User: What surface does this nanobody cover on its target, a bacterial cupin domain-containing protein?

Target: SDGIEMKYLWDAETFLLRCQPGAIIPPHGHDLTEHLIVVSGDLLIDDMAFAVGDYHTMPPGTRHDNARTRGGCILFVQSRA

Starting nanobody: QVQLVETGGGLVQAGGSLRLSCAASGSIFGLFIHGWFRQAPGKEREFVATIVRSSSYTYYADSVKGRFTISRDNGKNMVYLQMHSLKPEDTAIYYCAALRIGRSPAFSDTIYWGQGTQVTVSS

Backbone model:
């Protein structure tokens, strides 16, 4: 996506997202619980704001259409049971 | 540039407890995410637990949930794995890992691994 870079870490289910200011973070499919931790910057999901150290857990098959960053962010993501 | 050293492994009877320690030294600035992994003979290395600096986030593999606890002491640059109710299938070399996160337009993050500590659980 525009302004979003992804890098896998120690396995295919663990990665970082680097998002430029103003980036819209699209939902992606997953069969496992997805854990999303704000490492740097800001993240807004619907009306909920997330700062550094905050995290959000999404059950399998769930999605949200309104995830974005105002100032840019780095997210640590794990998809695990 | 970063060294991770695991300690605390050993031989223990099933049902017993051990506490593993991971000491980080060297250029430790920017280490943000820590994890424990293990590798049993003849198997691939598997994820055990993760802890994120400056966060309440921890996460565990299903096989260890409720028995293992990951924690850290930021003042000592230590990460711990407290293991209870140990089973023979927990026998493995346990590795500590740490991730440095870069802040450049291109990711310049680095994953550091310890040399491992042996945990042997007798039945």
């Amino acid at each position: 996506s525009d302004g979003i870079e992804m890098k896998y870490l120690w396995d295919a289910e663990t990665f970082l997202l680097r998002c430029q200011p103003g980036a819209i973070i699209p939902p992606h499919g997953h069969d496992l619980t997805e854990h999303l931790i704000v490492v740097s910057g800001d993240l807004l999901i619907d009306d909920m704001a997330f700062a550094v150290g905050d995290y959000h857990t999404m059950p399998p098959g769930t999605r949200h259409d309104n995830a974005r960053t105002r100032g840019g962010c780095i997210l640590f993501v794990q998809s695990r049971a | 540039q970063v060294q991770l050293v695991e300690t605390g492994g050993g031989l223990v009877q099933a049902g017993g407890s051990l506490r593993l320690s991971c000491a980080a030294s060297g250029s430790i600035f920017g280490l943000f995410i820590h994890g424990w992994f293990r590798q049993a003979p003849g198997k691939e290395r598997e994820f055990v637990a993760t802890i994120v600096r400056s966060s309440s986030y921890t996460y565990y593999a299903d096989s260890v949930k409720g028995r293992f606890t990951i924690s850290r002491d930021n003042g000592k640059n230590m990460v711990y794995l407290q293991m209870h109710s140990l089973k023979p299938e927990d026998t493995a070399i346990y590795y500590c890992a740490a991730l440095r996160i870069g802040r450049s337009p291109a990711f310049s993050d680095t994953i550091y691994w310890g040399q491992g500590t042996q945990v042997t659980v007798s039945s």

Advisor: It covers mostly strands, where hydrophobic target residues such as L16, I37, V39 and F76 lie alongside polar K7, R18, Q78 and R80, plus a loop bearing L9 and W10. Numbering is sequential along each chain, with no antibody scheme. All structures and binding outcomes here are computed, not measured.

User: Binder F107, in CDR3, rests against target E5, K7, L16 and R18. What does F107L do to affinity?

Advisor: It raises predicted affinity, making this variant the running best. Leucine finds no steady partner, so its own contacts don't explain the gain. Elsewhere, binder F32 picks up target I37 and F76.

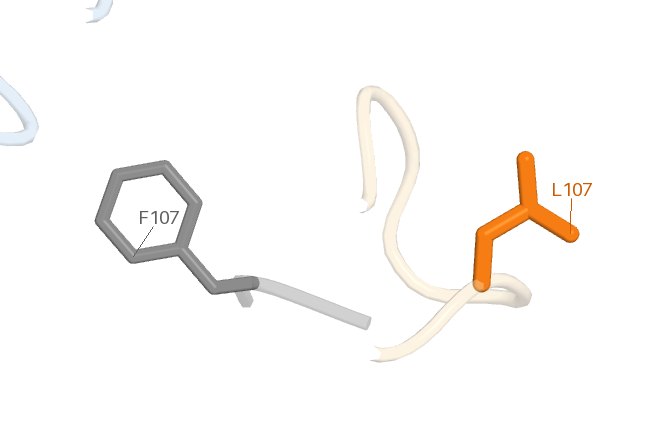
F107L, with the old binder overlaid on the new pose and no target residue near enough to draw; close-ups show old side chains gray, new ones orange and target residues blue. Each close-up shows one of several predicted models, with close polar atoms joined by dashes; the description keeps to bonds found in a majority of the models.

User: Binder G102, in CDR3, makes a backbone hydrogen bond to target R18. Does G102L render the binder less effective?

Advisor: Yes, less effective in the prediction. The bond disappears and leucine gains no lasting contact. The loop may need glycine's flexibility.

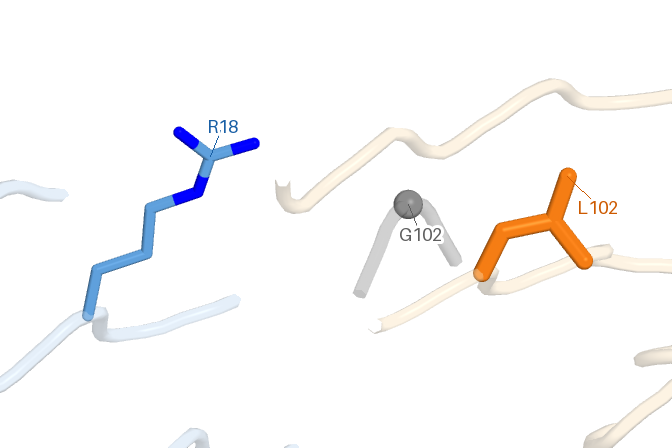
G102L beside target R18.

User: Binder Y59, in CDR2, touches target H35 and R80 and bonds to the backbone of R80 and A81. Binder I101, in CDR3, meets target L16, V39 and I74. How does Y59I with I101L rank against the running best?

Advisor: The running best is predicted to bind more strongly. The variant has no reliable pose, and neither swap can be blamed alone.

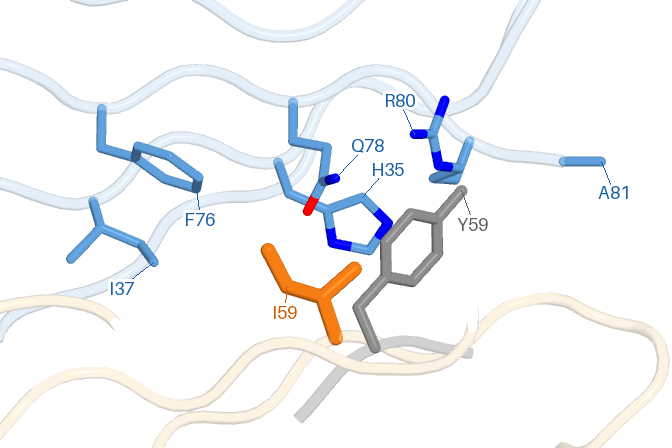
Y59I near target H35, Q78 and R80.

User: Judge G102D, at the binder glycine bonded to target R18: does binding drop?

Advisor: Yes, predicted binding drops. Aspartate keeps the backbone bond but forms no salt bridge, and binder F47 loses target R80. Adding a side chain here may itself be the problem.

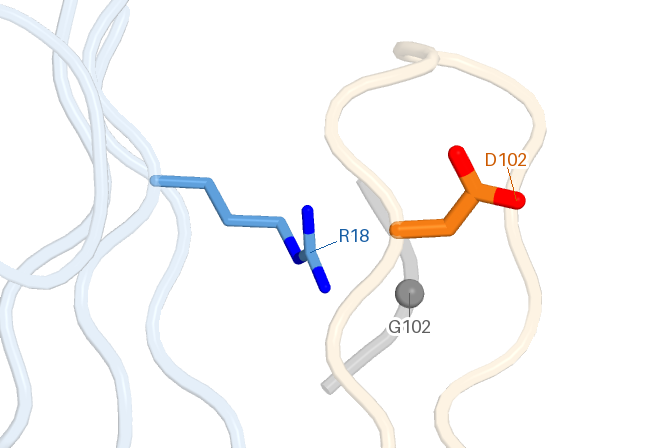
G102D beside target R18.

User: Binder H34, in CDR1, only grazes target W10. Would H34W disrupt binding?

Advisor: No, predicted binding looks about the same, and the swap isn't kept. Tryptophan also just brushes W10, so its bulk probably goes unused.

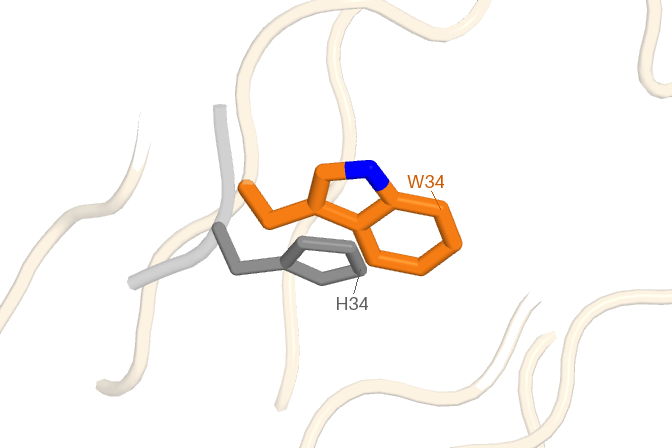
H34W, with no target residue near enough to draw.

User: Binder S55, in CDR2, skims target G53, while binder G102 bonds to target R18. What does S55Y with G102E do to affinity?

Advisor: It reduces predicted affinity. Neither new residue holds a contact. That fits a preference for glycine at 102, though the two effects can't be separated.

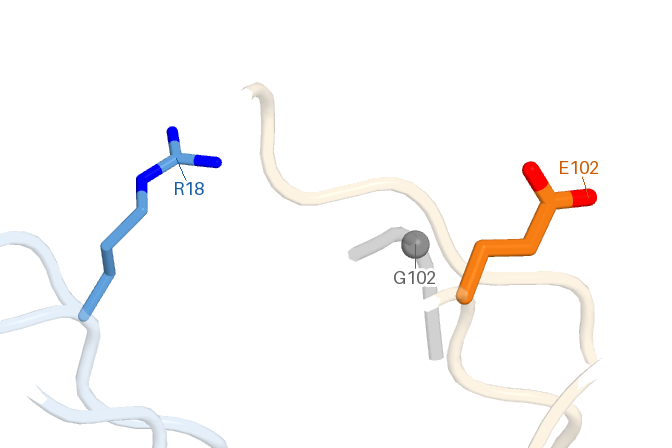
G102E beside target R18.

User: Binder D109, in CDR3, forms salt bridges with target K7 and R18. Does D109Y make the binder less effective?

Advisor: No, it is predicted to be more effective and becomes the running best. The pose shifts, and tyrosine lies against target K7, L9 and L16 while hydrogen-bonding to the Y8 backbone. Covering hydrophobic surface probably outweighs the salt bridges, which often contribute little when exposed to water.

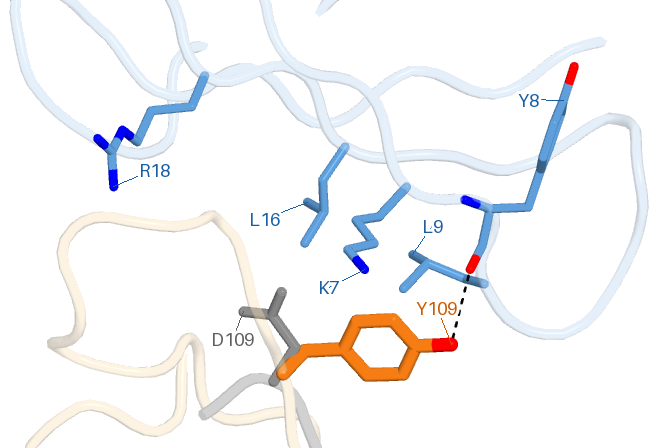
D109Y among target K7, Y8, L9, L16 and R18.

User: Binder L99, in CDR3, leans on target L9. Which binds more strongly, L99S or the running best?

Advisor: The running best, by prediction. Serine hardly reaches L9 and is probably too short and polar to replace a leucine-to-leucine contact.

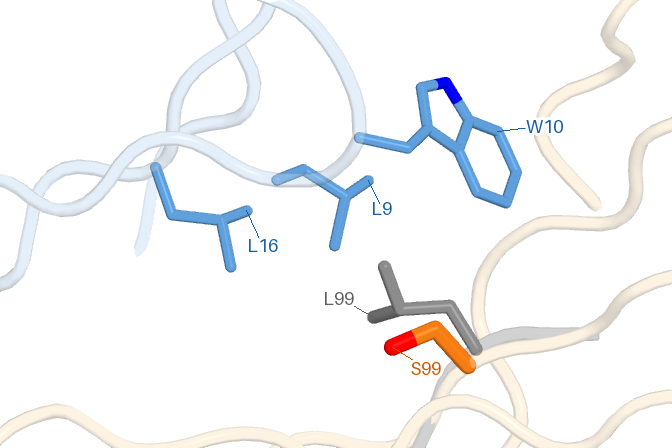
L99S near target L9, W10 and L16.

User: Binder Y57, in CDR2, nestles against target H35, I37 and Y55 and hydrogen-bonds to Q78. Does binding drop with Y57W?

Advisor: Yes, predicted binding drops steeply. No dependable pose emerges, so the cause is uncertain. Tryptophan may be too broad, and it lacks tyrosine's hydroxyl.

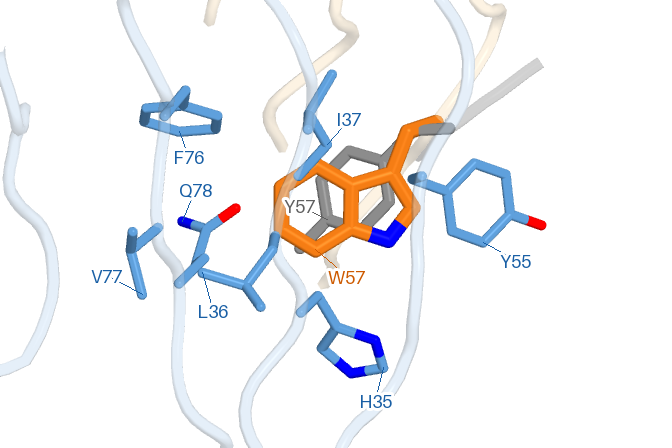
Y57W overlaid on the earlier pose, near target H35, I37, Y55 and Q78.

User: In CDR3, binder R100 has no steady partner and I101 touches target L16, V39 and I74. Would R100E with I101V disrupt binding?

Advisor: No, the pair enhances predicted binding and joins the running best. Valine keeps the same hydrophobic partners, while glutamate has no stable contact. Binder S56 gains a hydrogen bond to target Y55, and binder I111 reaches target W10. The loop may settle better, but neither swap can take the credit alone.

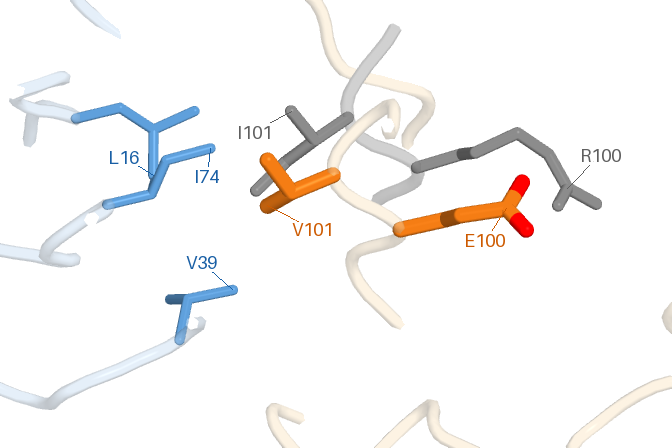
I101V and R100E, with target L16, V39 and I74.

User: Binder V52, in CDR2, sits against target I37 and G53. What does V52S do to affinity?

Advisor: It sharply reduces predicted affinity. Serine scarcely touches I37, and the salt bridge from binder D62 to target R80 goes too. Valine's snug hydrophobic fit probably helps seat CDR2.

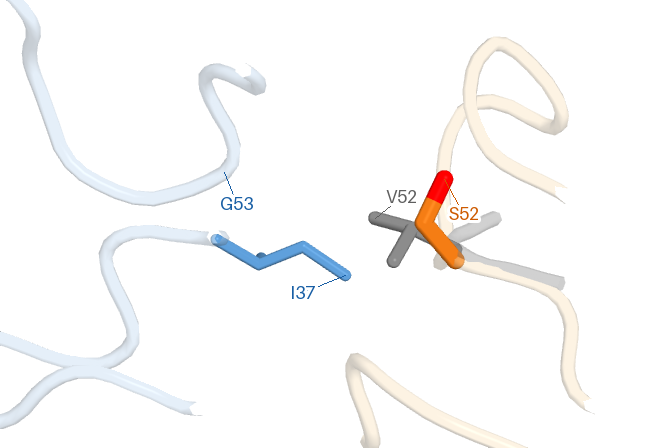
V52S near target I37 and G53.

User: Binder Y59 now covers target H35, Q78 and R80 and bonds to the S79 backbone. Does Y59T make the binder less effective?

Advisor: Yes, the prediction is weaker binding. Threonine keeps H35 and hydrogen-bonds to Q78, but loses S79 and R80. Tyrosine's reach seems to matter.

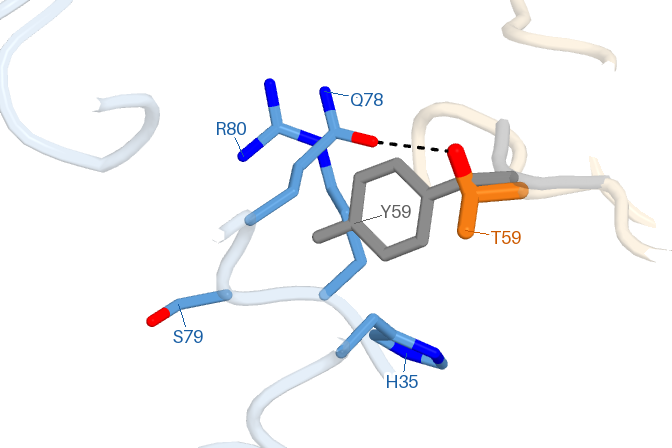
Y59T near target H35, Q78, S79 and R80.

User: Binder T50, in CDR2, touches target F76 and hydrogen-bonds to Q78. How does T50L rank against the running best?

Advisor: The running best has stronger predicted binding. Leucine contacts target W10 and F76 but cannot bond to Q78, and the extra hydrophobic contact apparently doesn't compensate.

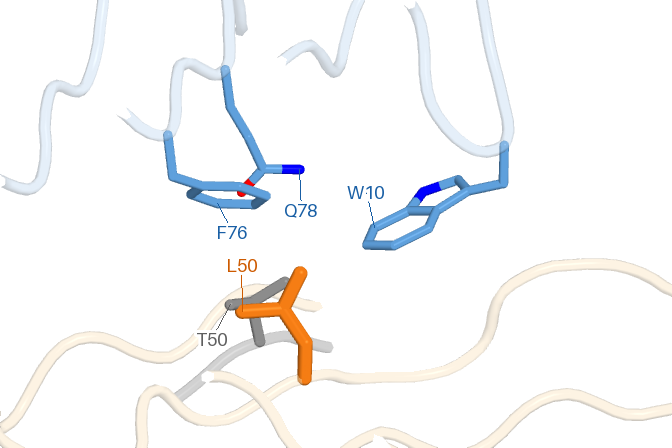
T50L near target W10, F76 and Q78.

User: Binder L107 now lies against target E5, M6, K7, L16, R18 and I74, with a backbone bond to K7. Judge L107F: does binding drop?

Advisor: No, predicted binding holds roughly steady, and leucine stays. Phenylalanine keeps those contacts and adds target L17. Either hydrophobic residue seems to fit this pose, so leucine's earlier advantage probably depended on its surroundings.

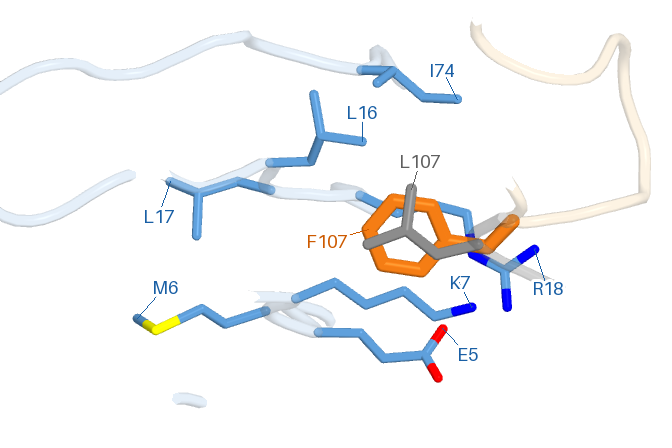
L107F among target E5, K7, L16, L17, R18 and I74.

User: Binder S56, in CDR2, bonds to target Y55, and binder L107 covers the patch around target L16. Would S56H with L107D disrupt binding?

Advisor: Yes, predicted binding is severely disrupted. Histidine loses the bond, and aspartate merely brushes target R18. A charge probably suits that patch poorly, but either swap could contribute.

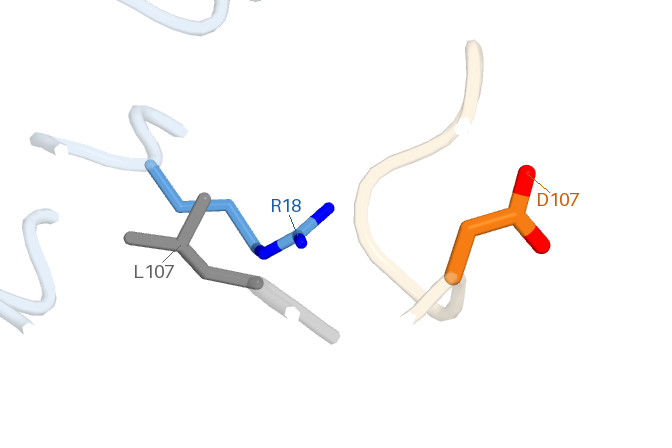
L107D near target R18, with the old binder overlaid on the new pose.

User: What does L107T, at the binder leucine covering target L16 and I74, do to affinity?

Advisor: It greatly reduces predicted affinity, leaving no trustworthy pose. Threonine may be too small and polar to fill the site.

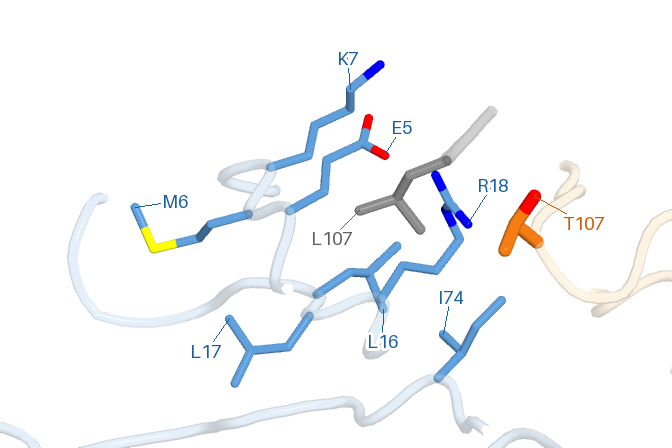
L107T overlaid on the earlier pose, near target K7, L16, R18 and I74.

User: That same leucine also touches target E5, K7 and R18. Does L107R make the binder less effective?

Advisor: Yes, far less effective by prediction, again without a reliable pose. Arginine would plausibly put positive charge near K7 and R18 while covering the hydrophobic surface poorly.

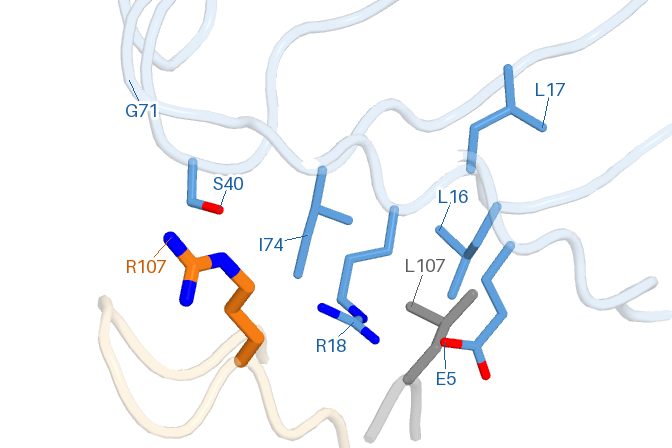
L107R overlaid on the earlier pose, near target E5, L16, R18 and I74.

User: Binder Y57 touches target H35, I37 and Y55 and bonds to Q78, while binder S104, in CDR3, has no steady partner. How does Y57F with S104G rank against the running best?

Advisor: The running best is expected to bind more strongly. Phenylalanine keeps the ring contacts but loses the Q78 bond, while glycine gains a backbone bond to target R18. The missing hydroxyl is a plausible cause, though it isn't isolated.

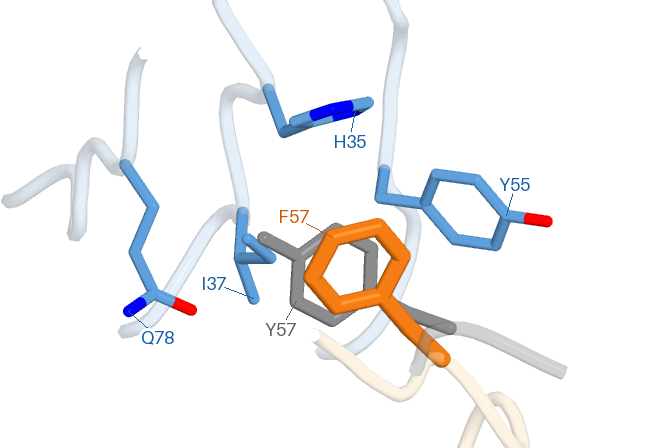
Y57F near target H35, I37, Y55 and Q78.

User: Binder I33, in CDR1, touches target F76, and binder V52 meets target I37 and G53. Judge I33F with V52I: does binding drop?

Advisor: Yes, predicted binding falls heavily. F76 and I37 stay in contact, but isoleucine loses G53 and binder T50 loses its bond to target Q78. Together, the larger side chains may crowd the interface.

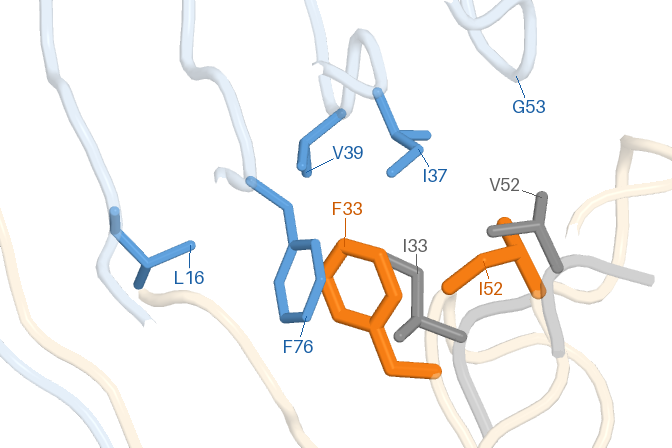
I33F and V52I near target I37, G53 and F76.

User: Which design is best overall?

Advisor: The one carrying R100E, I101V, F107L and D109Y. Its predicted binding is far better than the start's, with moderate confidence in the interface.

Final nanobody: QVQLVETGGGLVQAGGSLRLSCAASGSIFGLFIHGWFRQAPGKEREFVATIVRSSSYTYYADSVKGRFTISRDNGKNMVYLQMHSLKPEDTAIYYCAALEVGRSPALSYTIYWGQGTQVTVSS

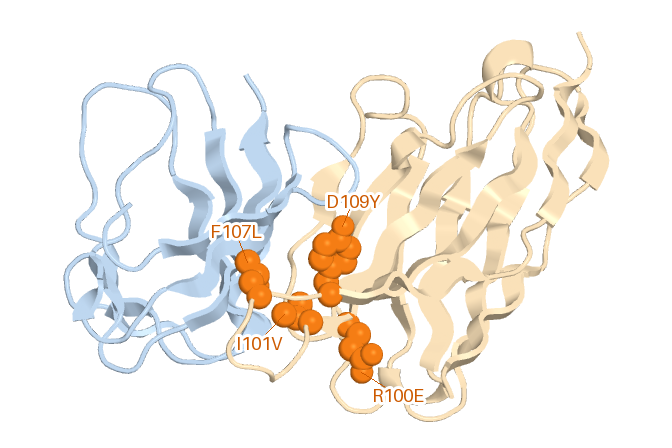
The final complex, with the target pale blue, the binder pale orange and the changed side chains as orange spheres.

User: What does this target want from a binder?

Advisor: The predictions favor hydrophobic CDR3 side chains over target L9, L16, V39 and I74: leucine at binder 99, leucine or phenylalanine at 107, tyrosine at 109, and valine at 101, favored together with glutamate at 100. Binder 102 does best as glycine.

In CDR2, they favor compact valine at 52 against target I37, threonine at 50 and tyrosine at 57 to hydrogen-bond with target Q78, and tyrosine at 59 to reach target S79 and R80.

They argue against polar or charged residues at binder 107, serine at 52 or 99, shorter side chains at 59, tryptophan at 57, and enlarging 33 and 52 together.